Mutating an antibody Fv against a Helicobacter ATP-binding protein

The binder covers a mostly helical surface of an ATP-binding protein from Helicobacter, where exposed leucines lie among polar and charged side chains. All structures and outcomes here come from computation, not from experiment.

Target sequence: MNSPDVLLDSFKIALVKKDSKLAFSLIERLSLEQIKNSDLNTLLSLKEMIAQSIELLEKEKEELQSQMHKAKQIQKFLS

Starting Fv: VH: EVQLVQSGAEVKEPGSSVKVSCKASGGSFSDLILSWVRQAPGQGLEWMGVIIRFAGKINYAQKFQGRVTITADESTTTVYMELSSLRSDDTALYYCARIKVRKEGFTSYNAGFDPWGQGTLVTVSS VL: AIRMTQSPSSLSASVGDRVTITCRASQSIGSYLNWYQQKPGKAPKVLIYGASNLQSGVPSRFSGSGSGTDFTLTISRLQPEDFATYYCQQGYGSTFSFGGGTKVEIK

Predicted structure:
Amino acid sequence: MNSPDVLLDSFKIALVKKDSKLAFSLIERLSLEQIKNSDLNTLLSLKEMIAQSIELLEKEKEELQSQMHKAKQIQKFLS
Amino acid sequence: EVQLVQSGAEVKEPGSSVKVSCKASGGSFSDLILSWVRQAPGQGLEWMGVIIRFAGKINYAQKFQGRVTITADESTTTVYMELSSLRSDDTALYYCARIKVRKEGFTSYNAGFDPWGQGTLVTVSS
Amino acid sequence: AIRMTQSPSSLSASVGDRVTITCRASQSIGSYLNWYQQKPGKAPKVLIYGASNLQSGVPSRFSGSGSGTDFTLTISRLQPEDFATYYCQQGYGSTFSFGGGTKVEIK
């Protein structure tokens, strides 16, 4: 059960590093009790960090899809 | 361009309750952070409580804990404040005000009251 | 709850004067401090947010400074329309509170 400051710092590190795995592991560990006991600044921070985490994952998904498309096109030409 | 419109003035007996409405328009109701602030005649501003819609959370000032209830109706985009067990020193102008949030750093937010409703005068007669 | 001590409670000044109003928090609130102006019969309006940021449409003669526990609102050249009551407000933590107000009156 981590304090809000430790949680927010970990989130900040994950987002700065663009580490979507760490970001989502932190999201998965959030409890409703932590959210209910949080002050406004913490709630706003979590909202923003969750939004940034989702954006990060969407960008990674798009990049992966593009790489898969290119690989399939090359595979098609080699076959 | 959030706009806040409050219900009309009320005259109440001691021991009764009052329910003031604040209709919000021009923004996202689910993102609304709305606070109630009162001002007794000739006196300063007194914060009563806040509803944080996106978090499903309501905080009350300790002075009003147990007497104030804030509720919201999404279908009418209206927030209500009910103050019970009224006494003469509850005579005041009651404002609703939106909390406008400005990001100042990665985990740093400043919360201020903007805009304010027009105010609802509640008079508790003795 | 965080107490906000605002001083002075009132002051008299002439047009053109430099006016300084102070606000002290009972504990550190970082820069989570806002300033409001209220004229008789009207709702307050925000002047300064985040201790030092000027709200859009507010004249540049208004300025704010401070962090932690001590904050200042300055009006560099008082104008006739600036005679009003001013409030500080903290938005730190899970609650809010206002200073007691400073009434700025014509001398």
């Amino acid at each position: 059960m981590n304090s809000p400051d430790v949680l927010l710092d970990s989130f900040k590190i994950a987002l700065v590093k663009k580490d979507s795995k760490l970001a989502f592991s932190l999201i998965e560990r959030l409890s409703l009790e932590q959210i209910k006991n949080s002050d406004l600044n913490t709630l706003l921070s979590l909202k923003e960090m969750i939004a940034q985490s989702i954006e990060l994952l969407e960008k990674e998904k798009e990049e992966l899809q593009s790489q898969m498309h290119k690989a399939k096109q090359i595979q098609k030409f080699l076959s | 361009e959030v706009q806040l419109v409050q219900s009309g003035a009320e005259v109440k007996e001691p021991g009764s309750s009052v329910k003031v409405s604040c209709k919000a328009s021009g923004g996202s109701f689910s993102d609304l952070i709305l606070s109630w602030v009162r001002q007794a005649p000739g006196q300063g501003l007194e914060w009563m409580g806040v509803i944080i819609r996106f978090a499903g959370k309501i905080n009350y000032a300790q002075k009003f804990q147990g007497r104030v209830t804030i509720t919201a109706d999404e279908s009418t985009t209206t927030v209500y404040m009910e103050l019970s067990s009224l006494r003469s020193d509850d005579t005041a102008l009651y404002y609703c005000a939106r909390i406008k949030v400005r990001k100042e750093g990665f985990t740093s937010y400043n919360a201020g009251f903007d805009p304010w409703g027009q105010g609802t005068l509640v008079t508790v007669s003795s | 709850a965080i107490r906000m001590t605002q001083s002075p409670s009132s002051l008299s000044a002439s047009v053109g004067d430099r006016v300084t109003i102070t606000c002290r928090a009972s504990q550190s609130i970082g820069s989570y401090l806002n300033w409001y102006q209220q004229k008789p019969g009207k709702a307050p309006k925000v002047l300064i947010y985040g201790a030092s940021n000027l709200q859009s449409g507010v004249p540049s003669r208004f300025s704010g400074s401070g962090s932690g526990t001590d904050f200042t609102l300055t009006i560099s050249r008082l104008q006739p329309e600036d005679f009003a009551t001013y409030y500080c407000q903290q938005g730190y933590g899970s609650t809010f509170s206002f200073g007691g107000g400073t009434k700025v009156e014509i001398k």

Binder residues carry H: or L: for the heavy or light chain, and target residues have no prefix. Numbering is sequential along each chain. Each variant is made from the working design, the best so far, which is initially the starting Fv.

1. H:G105E/L:I29V changes residues in CDR-H3 and CDR-L1 that have no steady target contact. Is this variant predicted to bind more tightly than the working design? Yes, and both mutations are carried forward. H:E105 makes a backbone hydrogen bond to Q52, while L:V29 stays out of contact. Elsewhere, packing on V16, L40 and L44 is gained and packing on L8, L43 and M49 is lost. Replacing a flexible glycine may steady the loop, though the two mutations are not tested apart.

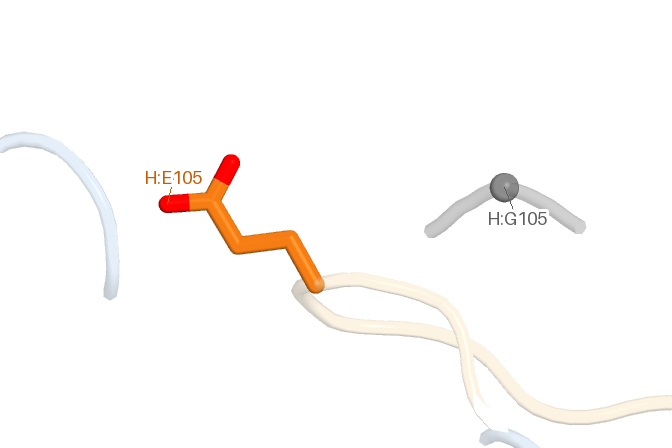
H:G105E, with the old binder laid onto the new pose, old side chains gray and new ones orange; target residues, blue in close-ups, are too distant to appear here. Each close-up shows one of several predicted models, with close polar atoms joined by dashes; a bond that most other predictions lack is treated as absent in the text.

2. H:I99 in CDR-H3 and L:F96 in CDR-L3 both rest against L40. In which direction does H:I99F/L:F96Y push predicted binding? Downward. Both new rings still touch L40, and H:N110 gains a hydrogen bond to N41, so the contacts do not explain the decline.

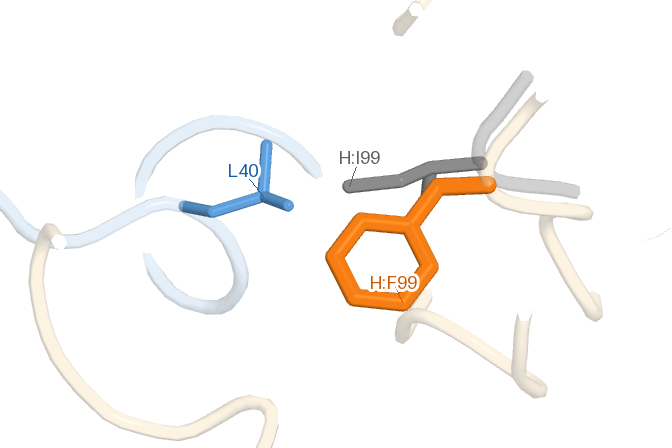
H:I99F beside target L40.

3. In CDR-H3, H:S108 touches L44 and H:N110 touches L40, with backbone hydrogen bonds to S45 and N41 respectively. Which way does computed affinity move with H:S108A/H:N110G? Upward, and the pair joins the working design. Both hydrogen bonds and the L44 contact survive. H:G110 gives up L40, but H:Y109 now lies against N41 and H:A55 regains L43. Smaller side chains may let the loop settle more snugly on the helix.

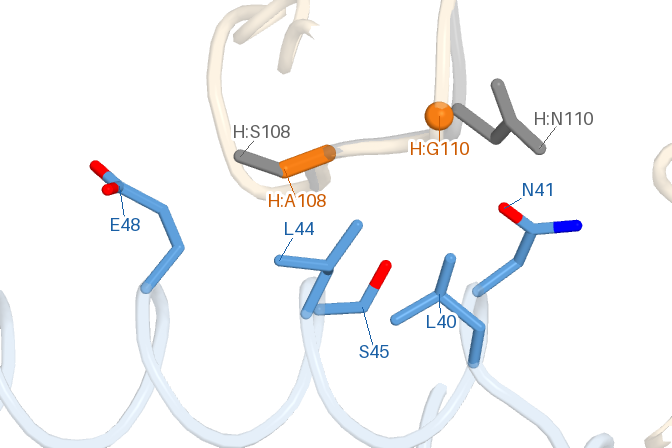
H:S108A/H:N110G with target L40, N41, L44, S45 and E48.

4. In CDR-H2, H:I52 contacts L40, and H:F54 covers L43, L44 and K47. Is H:I52G/H:F54Y modelled as a stronger binder than the working design, or a weaker one? A far weaker one. The complex cannot be placed reliably, so its contacts are unknown. Glycine may leave a hollow beside L40, and the tyrosine hydroxyl may be costly to bury.

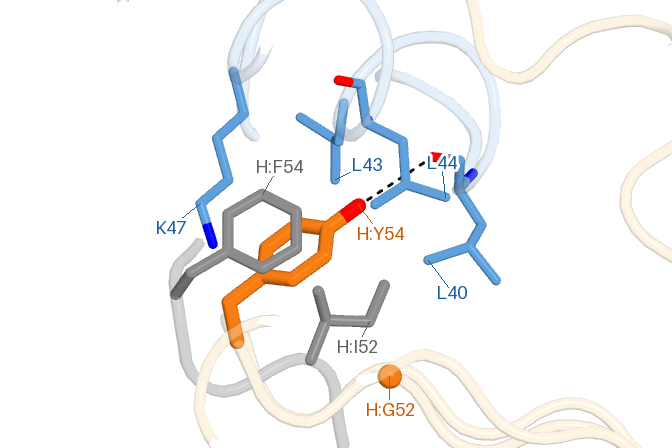
H:I52G/H:F54Y with target L40, L43, L44 and K47.

5. H:I52V/H:F54L replaces the same neighbours of L40, L43, L44 and K47 with other hydrophobic residues. What is the expected outcome? Probably much diminished binding. Again no dependable binding geometry emerges. Hydrophobicity alone seems insufficient, and shortening both side chains may spoil the fit.

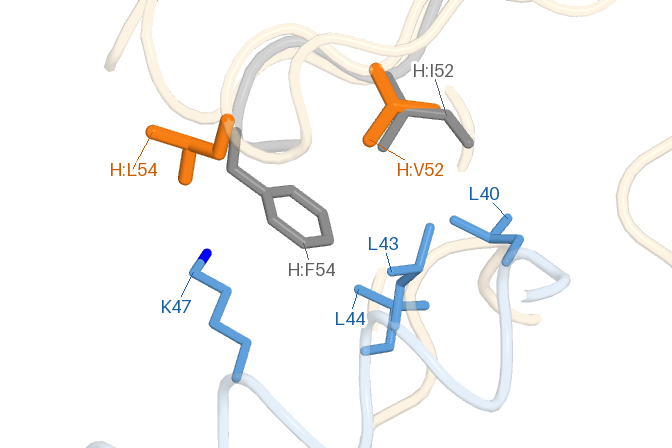
H:I52V/H:F54L laid onto the earlier design's pose, with target L40, L43, L44 and K47.

6. H:A108 touches L44 and bonds to S45 through its backbone, while L:Y32 in CDR-L1 leans on N41. Should we expect H:A108L/L:Y32T to boost binding? No, expect a steep decline. H:L108 adds contact with E48, but L:T32 hardly reaches N41. H:Y109 and L:G91 also lose N41, and L:F96 loses L40. Either mutation could be loosening the enclosure around N41.

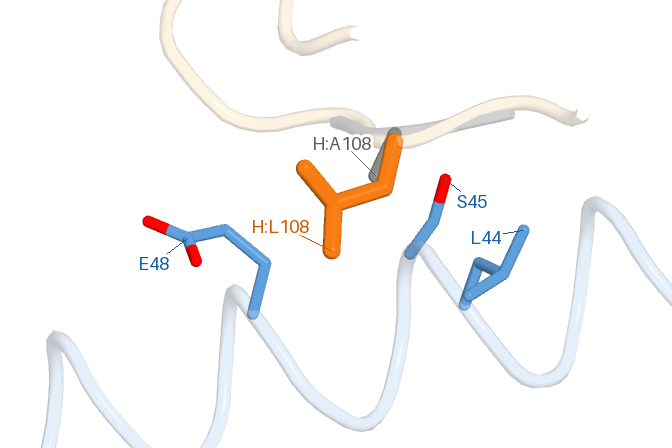
H:A108L with target L44, S45 and E48.

7. H:F54 covers L43, L44 and K47, while H:F106 in CDR-H3 lies against K12, L15 and V16. Is H:F54M/H:F106Y predicted to bind more tightly than the working design? No, binding is essentially unchanged, and the pair is not kept. Both replacements retain their partners, although H:A55 slips off L43. Flexible methionine apparently fills much the same space, and tyrosine preserves the ring.

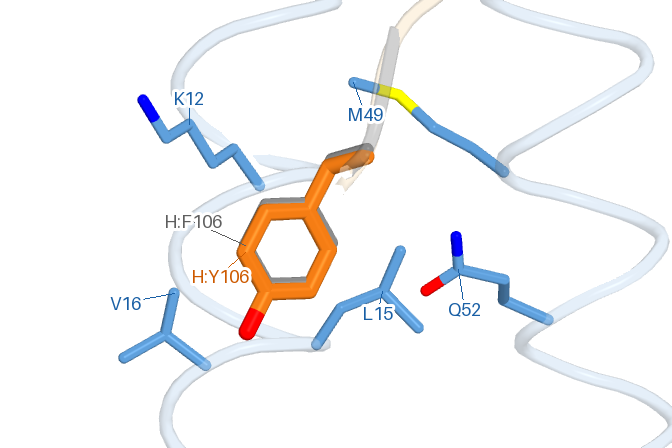
H:F106Y with target K12, L15, V16, M49 and Q52.

8. H:A108 sits against L44 and S45, and L:S94 in CDR-L3 just brushes S38 and D39. In which direction does H:A108R/L:S94D push modelled binding? Downward. H:R108 forms a salt bridge with E48, but H:K103 loses its own, so the arginine may merely replace an existing interaction. L:D94 grazes D39, where like charges could repel.

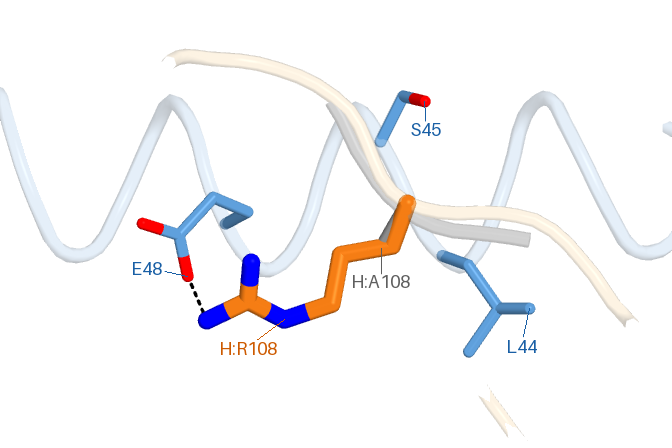
H:A108R with target L44, S45 and E48.

9. H:F106 rests on K12, L15 and V16, and L:G91 in CDR-L3 makes a backbone hydrogen bond to N41. Which way does predicted affinity move with H:F106L/L:G91R? Sharply downward. H:L106 leaves its patch for Q52. L:R91 keeps the hydrogen bond, yet the salt bridge from H:D31 to K47 disappears, along with some packing on L40 and L44. Loss of the ring, crowding by arginine, or both may be responsible.

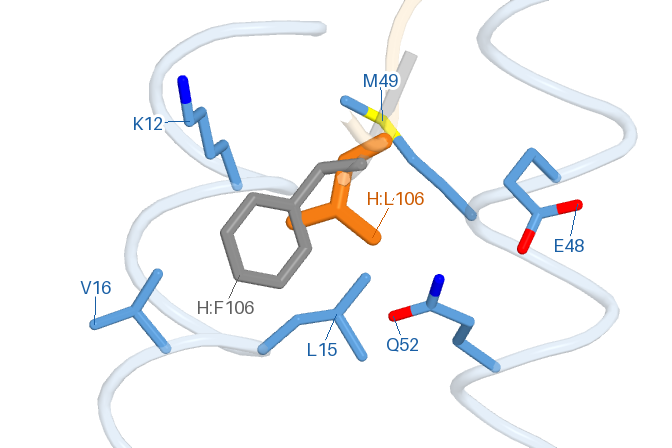
H:F106L with target K12, L15, V16, E48, M49 and Q52.

10. H:I52 contacts L40, and L:Y32 contacts N41. Which better describes H:I52W/L:Y32Q in the prediction, a stronger binder or a weaker one? A weaker one. H:W52 extends to L43 and L:Q32 hydrogen-bonds to N41, but H:I33 loses L40, H:A55 loses L43 and L:G91 loses its bond to N41. The new contacts seem to come at their neighbours' expense.

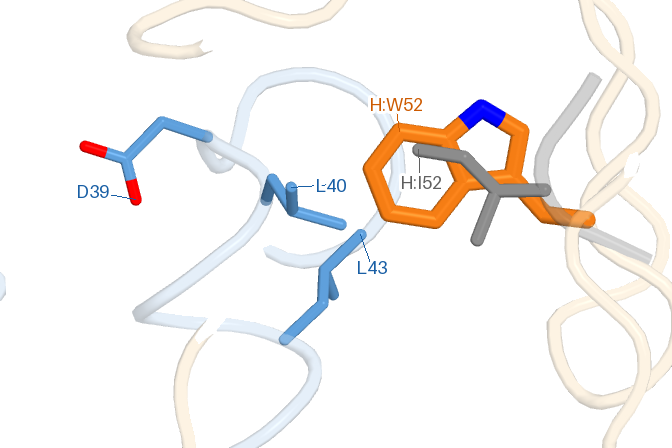
H:I52W with target D39, L40 and L43.

11. H:A55 in CDR-H2 touches L43, and H:V101 in CDR-H3 touches L44. What is the expected outcome of H:A55F/H:V101M? Probably diminished binding. H:F55 spreads over I35, L43, L46, K47 and I50, and H:M101 adds E48. However, the binder shifts on the target and H:F54 comes off L43 and L44, suggesting that the added bulk does not fit the original arrangement.

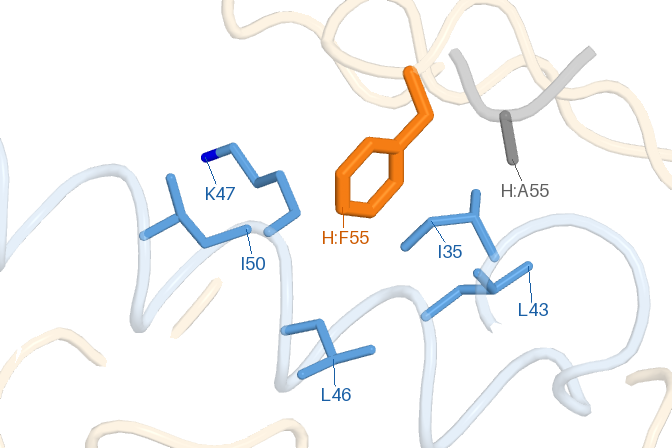
H:A55F with target I35, L43, L46, K47 and I50.

12. Within CDR-H3, H:F106 meets K12, L15 and V16, and H:Y109 meets N41. Should we expect H:F106Y/H:Y109F to boost binding? No, expect little change, so the working design stands. Both rings keep their contacts, which suggests that a hydroxyl matters little at either position.

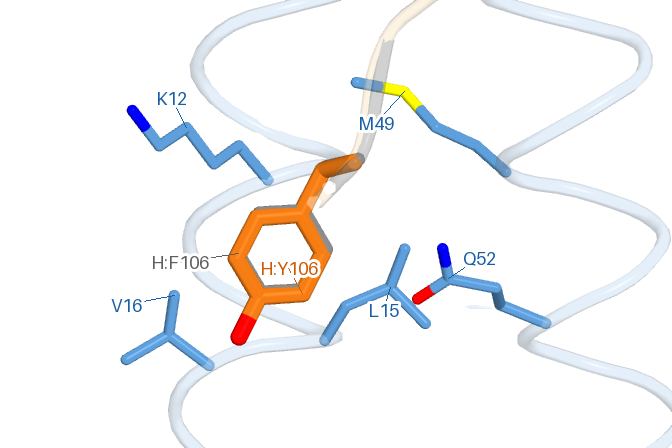
H:F106Y near target K12, L15, V16, M49 and Q52.

13. H:T107 in CDR-H3 lies against S45, and H:A108 touches L44 while bonding to S45. Is H:T107G/H:A108S predicted to bind more tightly than the working design? No, more weakly. H:S108 keeps the alanine's contacts, but H:G107 only skims S45 and E48, and H:Y109 loses N41. Removing threonine may cost packing and rigidity, and restoring serine may undo part of variant 3's gain.

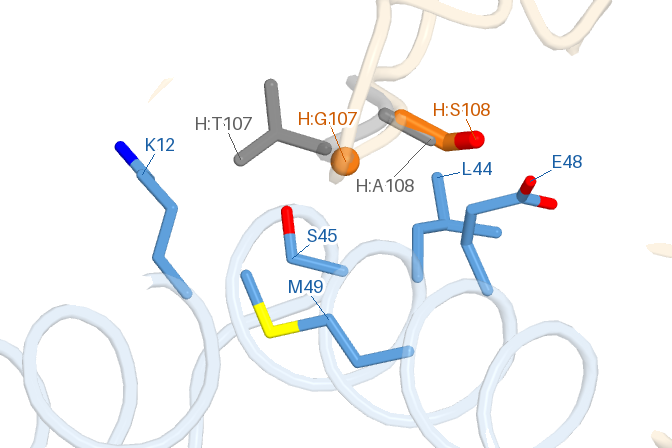
H:T107G/H:A108S with target K12, L44, S45, E48 and M49.

14. H:K103 in CDR-H3 forms a salt bridge with E48, and H:T107 rests on S45. In which direction does H:K103E/H:T107P push computed binding? Far downward. H:E103 has no lasting contact, and H:P107 scarcely meets S45. H:F106 moves off L15 and V16, and H:E105 loses its bond to Q52. Repulsion from E48 and a backbone constrained by proline could each displace the loop.

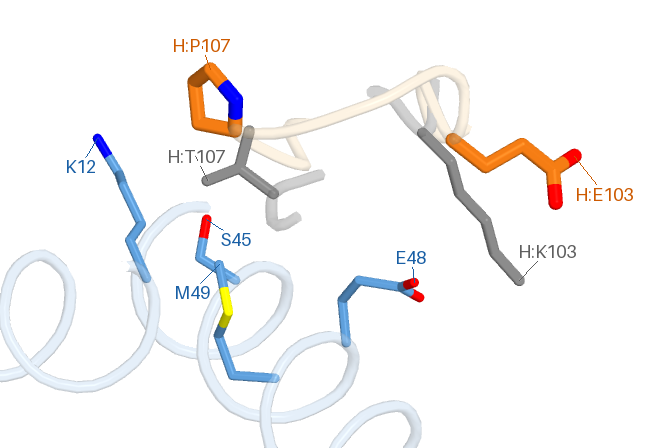
H:K103E/H:T107P with target K12, S45, E48 and M49.

15. H:A55 touches L43, and H:F106 covers K12, L15 and V16. Which way does modelled affinity move with H:A55G/H:F106I? Downward. H:G55 loses steady contact, while H:I106 keeps K12 and L15 but trades V16 for M49 and Q52. A branched side chain may suit this patch less well than a flat ring, though the missing alanine methyl could also contribute.

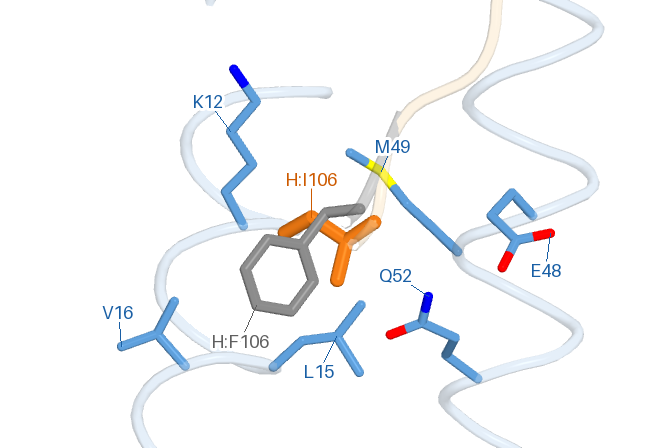
H:F106I with target K12, L15, V16, E48, M49 and Q52.

16. H:F106 lies on K12, L15 and V16, next to H:T107 on S45. Is H:F106G/H:T107V predicted to be a stronger binder than the working design, or a weaker one? A much weaker one. H:G106 only grazes M49 and Q52, H:V107 only grazes K12 and S45, and H:E105 loses its bond to Q52. Together the mutations probably leave this stretch of loop without an anchor.

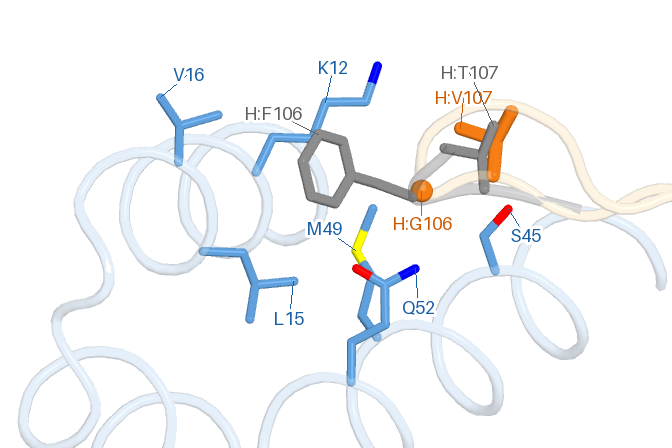
H:F106G/H:T107V with target K12, L15, V16, S45, M49 and Q52.

The best design overall is variant 3, which carries H:G105E/H:S108A/H:N110G/L:I29V. It is predicted to bind far better than the starting Fv, with moderate confidence in the modelled interface.

Final Fv: VH: EVQLVQSGAEVKEPGSSVKVSCKASGGSFSDLILSWVRQAPGQGLEWMGVIIRFAGKINYAQKFQGRVTITADESTTTVYMELSSLRSDDTALYYCARIKVRKEEFTAYGAGFDPWGQGTLVTVSS VL: AIRMTQSPSSLSASVGDRVTITCRASQSVGSYLNWYQQKPGKAPKVLIYGASNLQSGVPSRFSGSGSGTDFTLTISRLQPEDFATYYCQQGYGSTFSFGGGTKVEIK

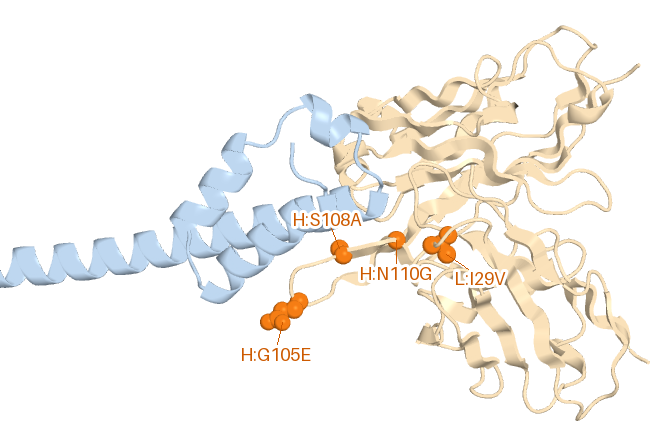
The whole final complex, with the target pale blue, the binder pale orange and the side chains that differ from the start as orange spheres.

The predictions favor a close hydrophobic fit around target L40, L43 and L44. It comes from aliphatic H:I33, H:I52, H:I99 and H:V101, small H:A55, and the rings of L:F96 and H:F54, the last apparently replaceable by methionine. Target K12, L15 and V16 are best served by phenylalanine or tyrosine at H:106.

Around target N41 and S45, they favor small residues at H:108, H:110 and L:91, whose backbones make the hydrogen bonds, flanked by H:T107 and aromatic rings at H:109 and L:32. H:E105 adds a backbone bond to Q52, and complementary charges pair H:D31 with K47 and H:K103 with E48.

Because every mutation comes paired with another, advice on single positions is an inference. With that caution, the predictions argue against hollowing out or overfilling the contacts with the leucines, placing bulky residues at H:108 or L:91, removing the ring at H:106 or the threonine at H:107, and reversing the charge at H:103. They favor keeping the existing fit over adding contacts that displace it.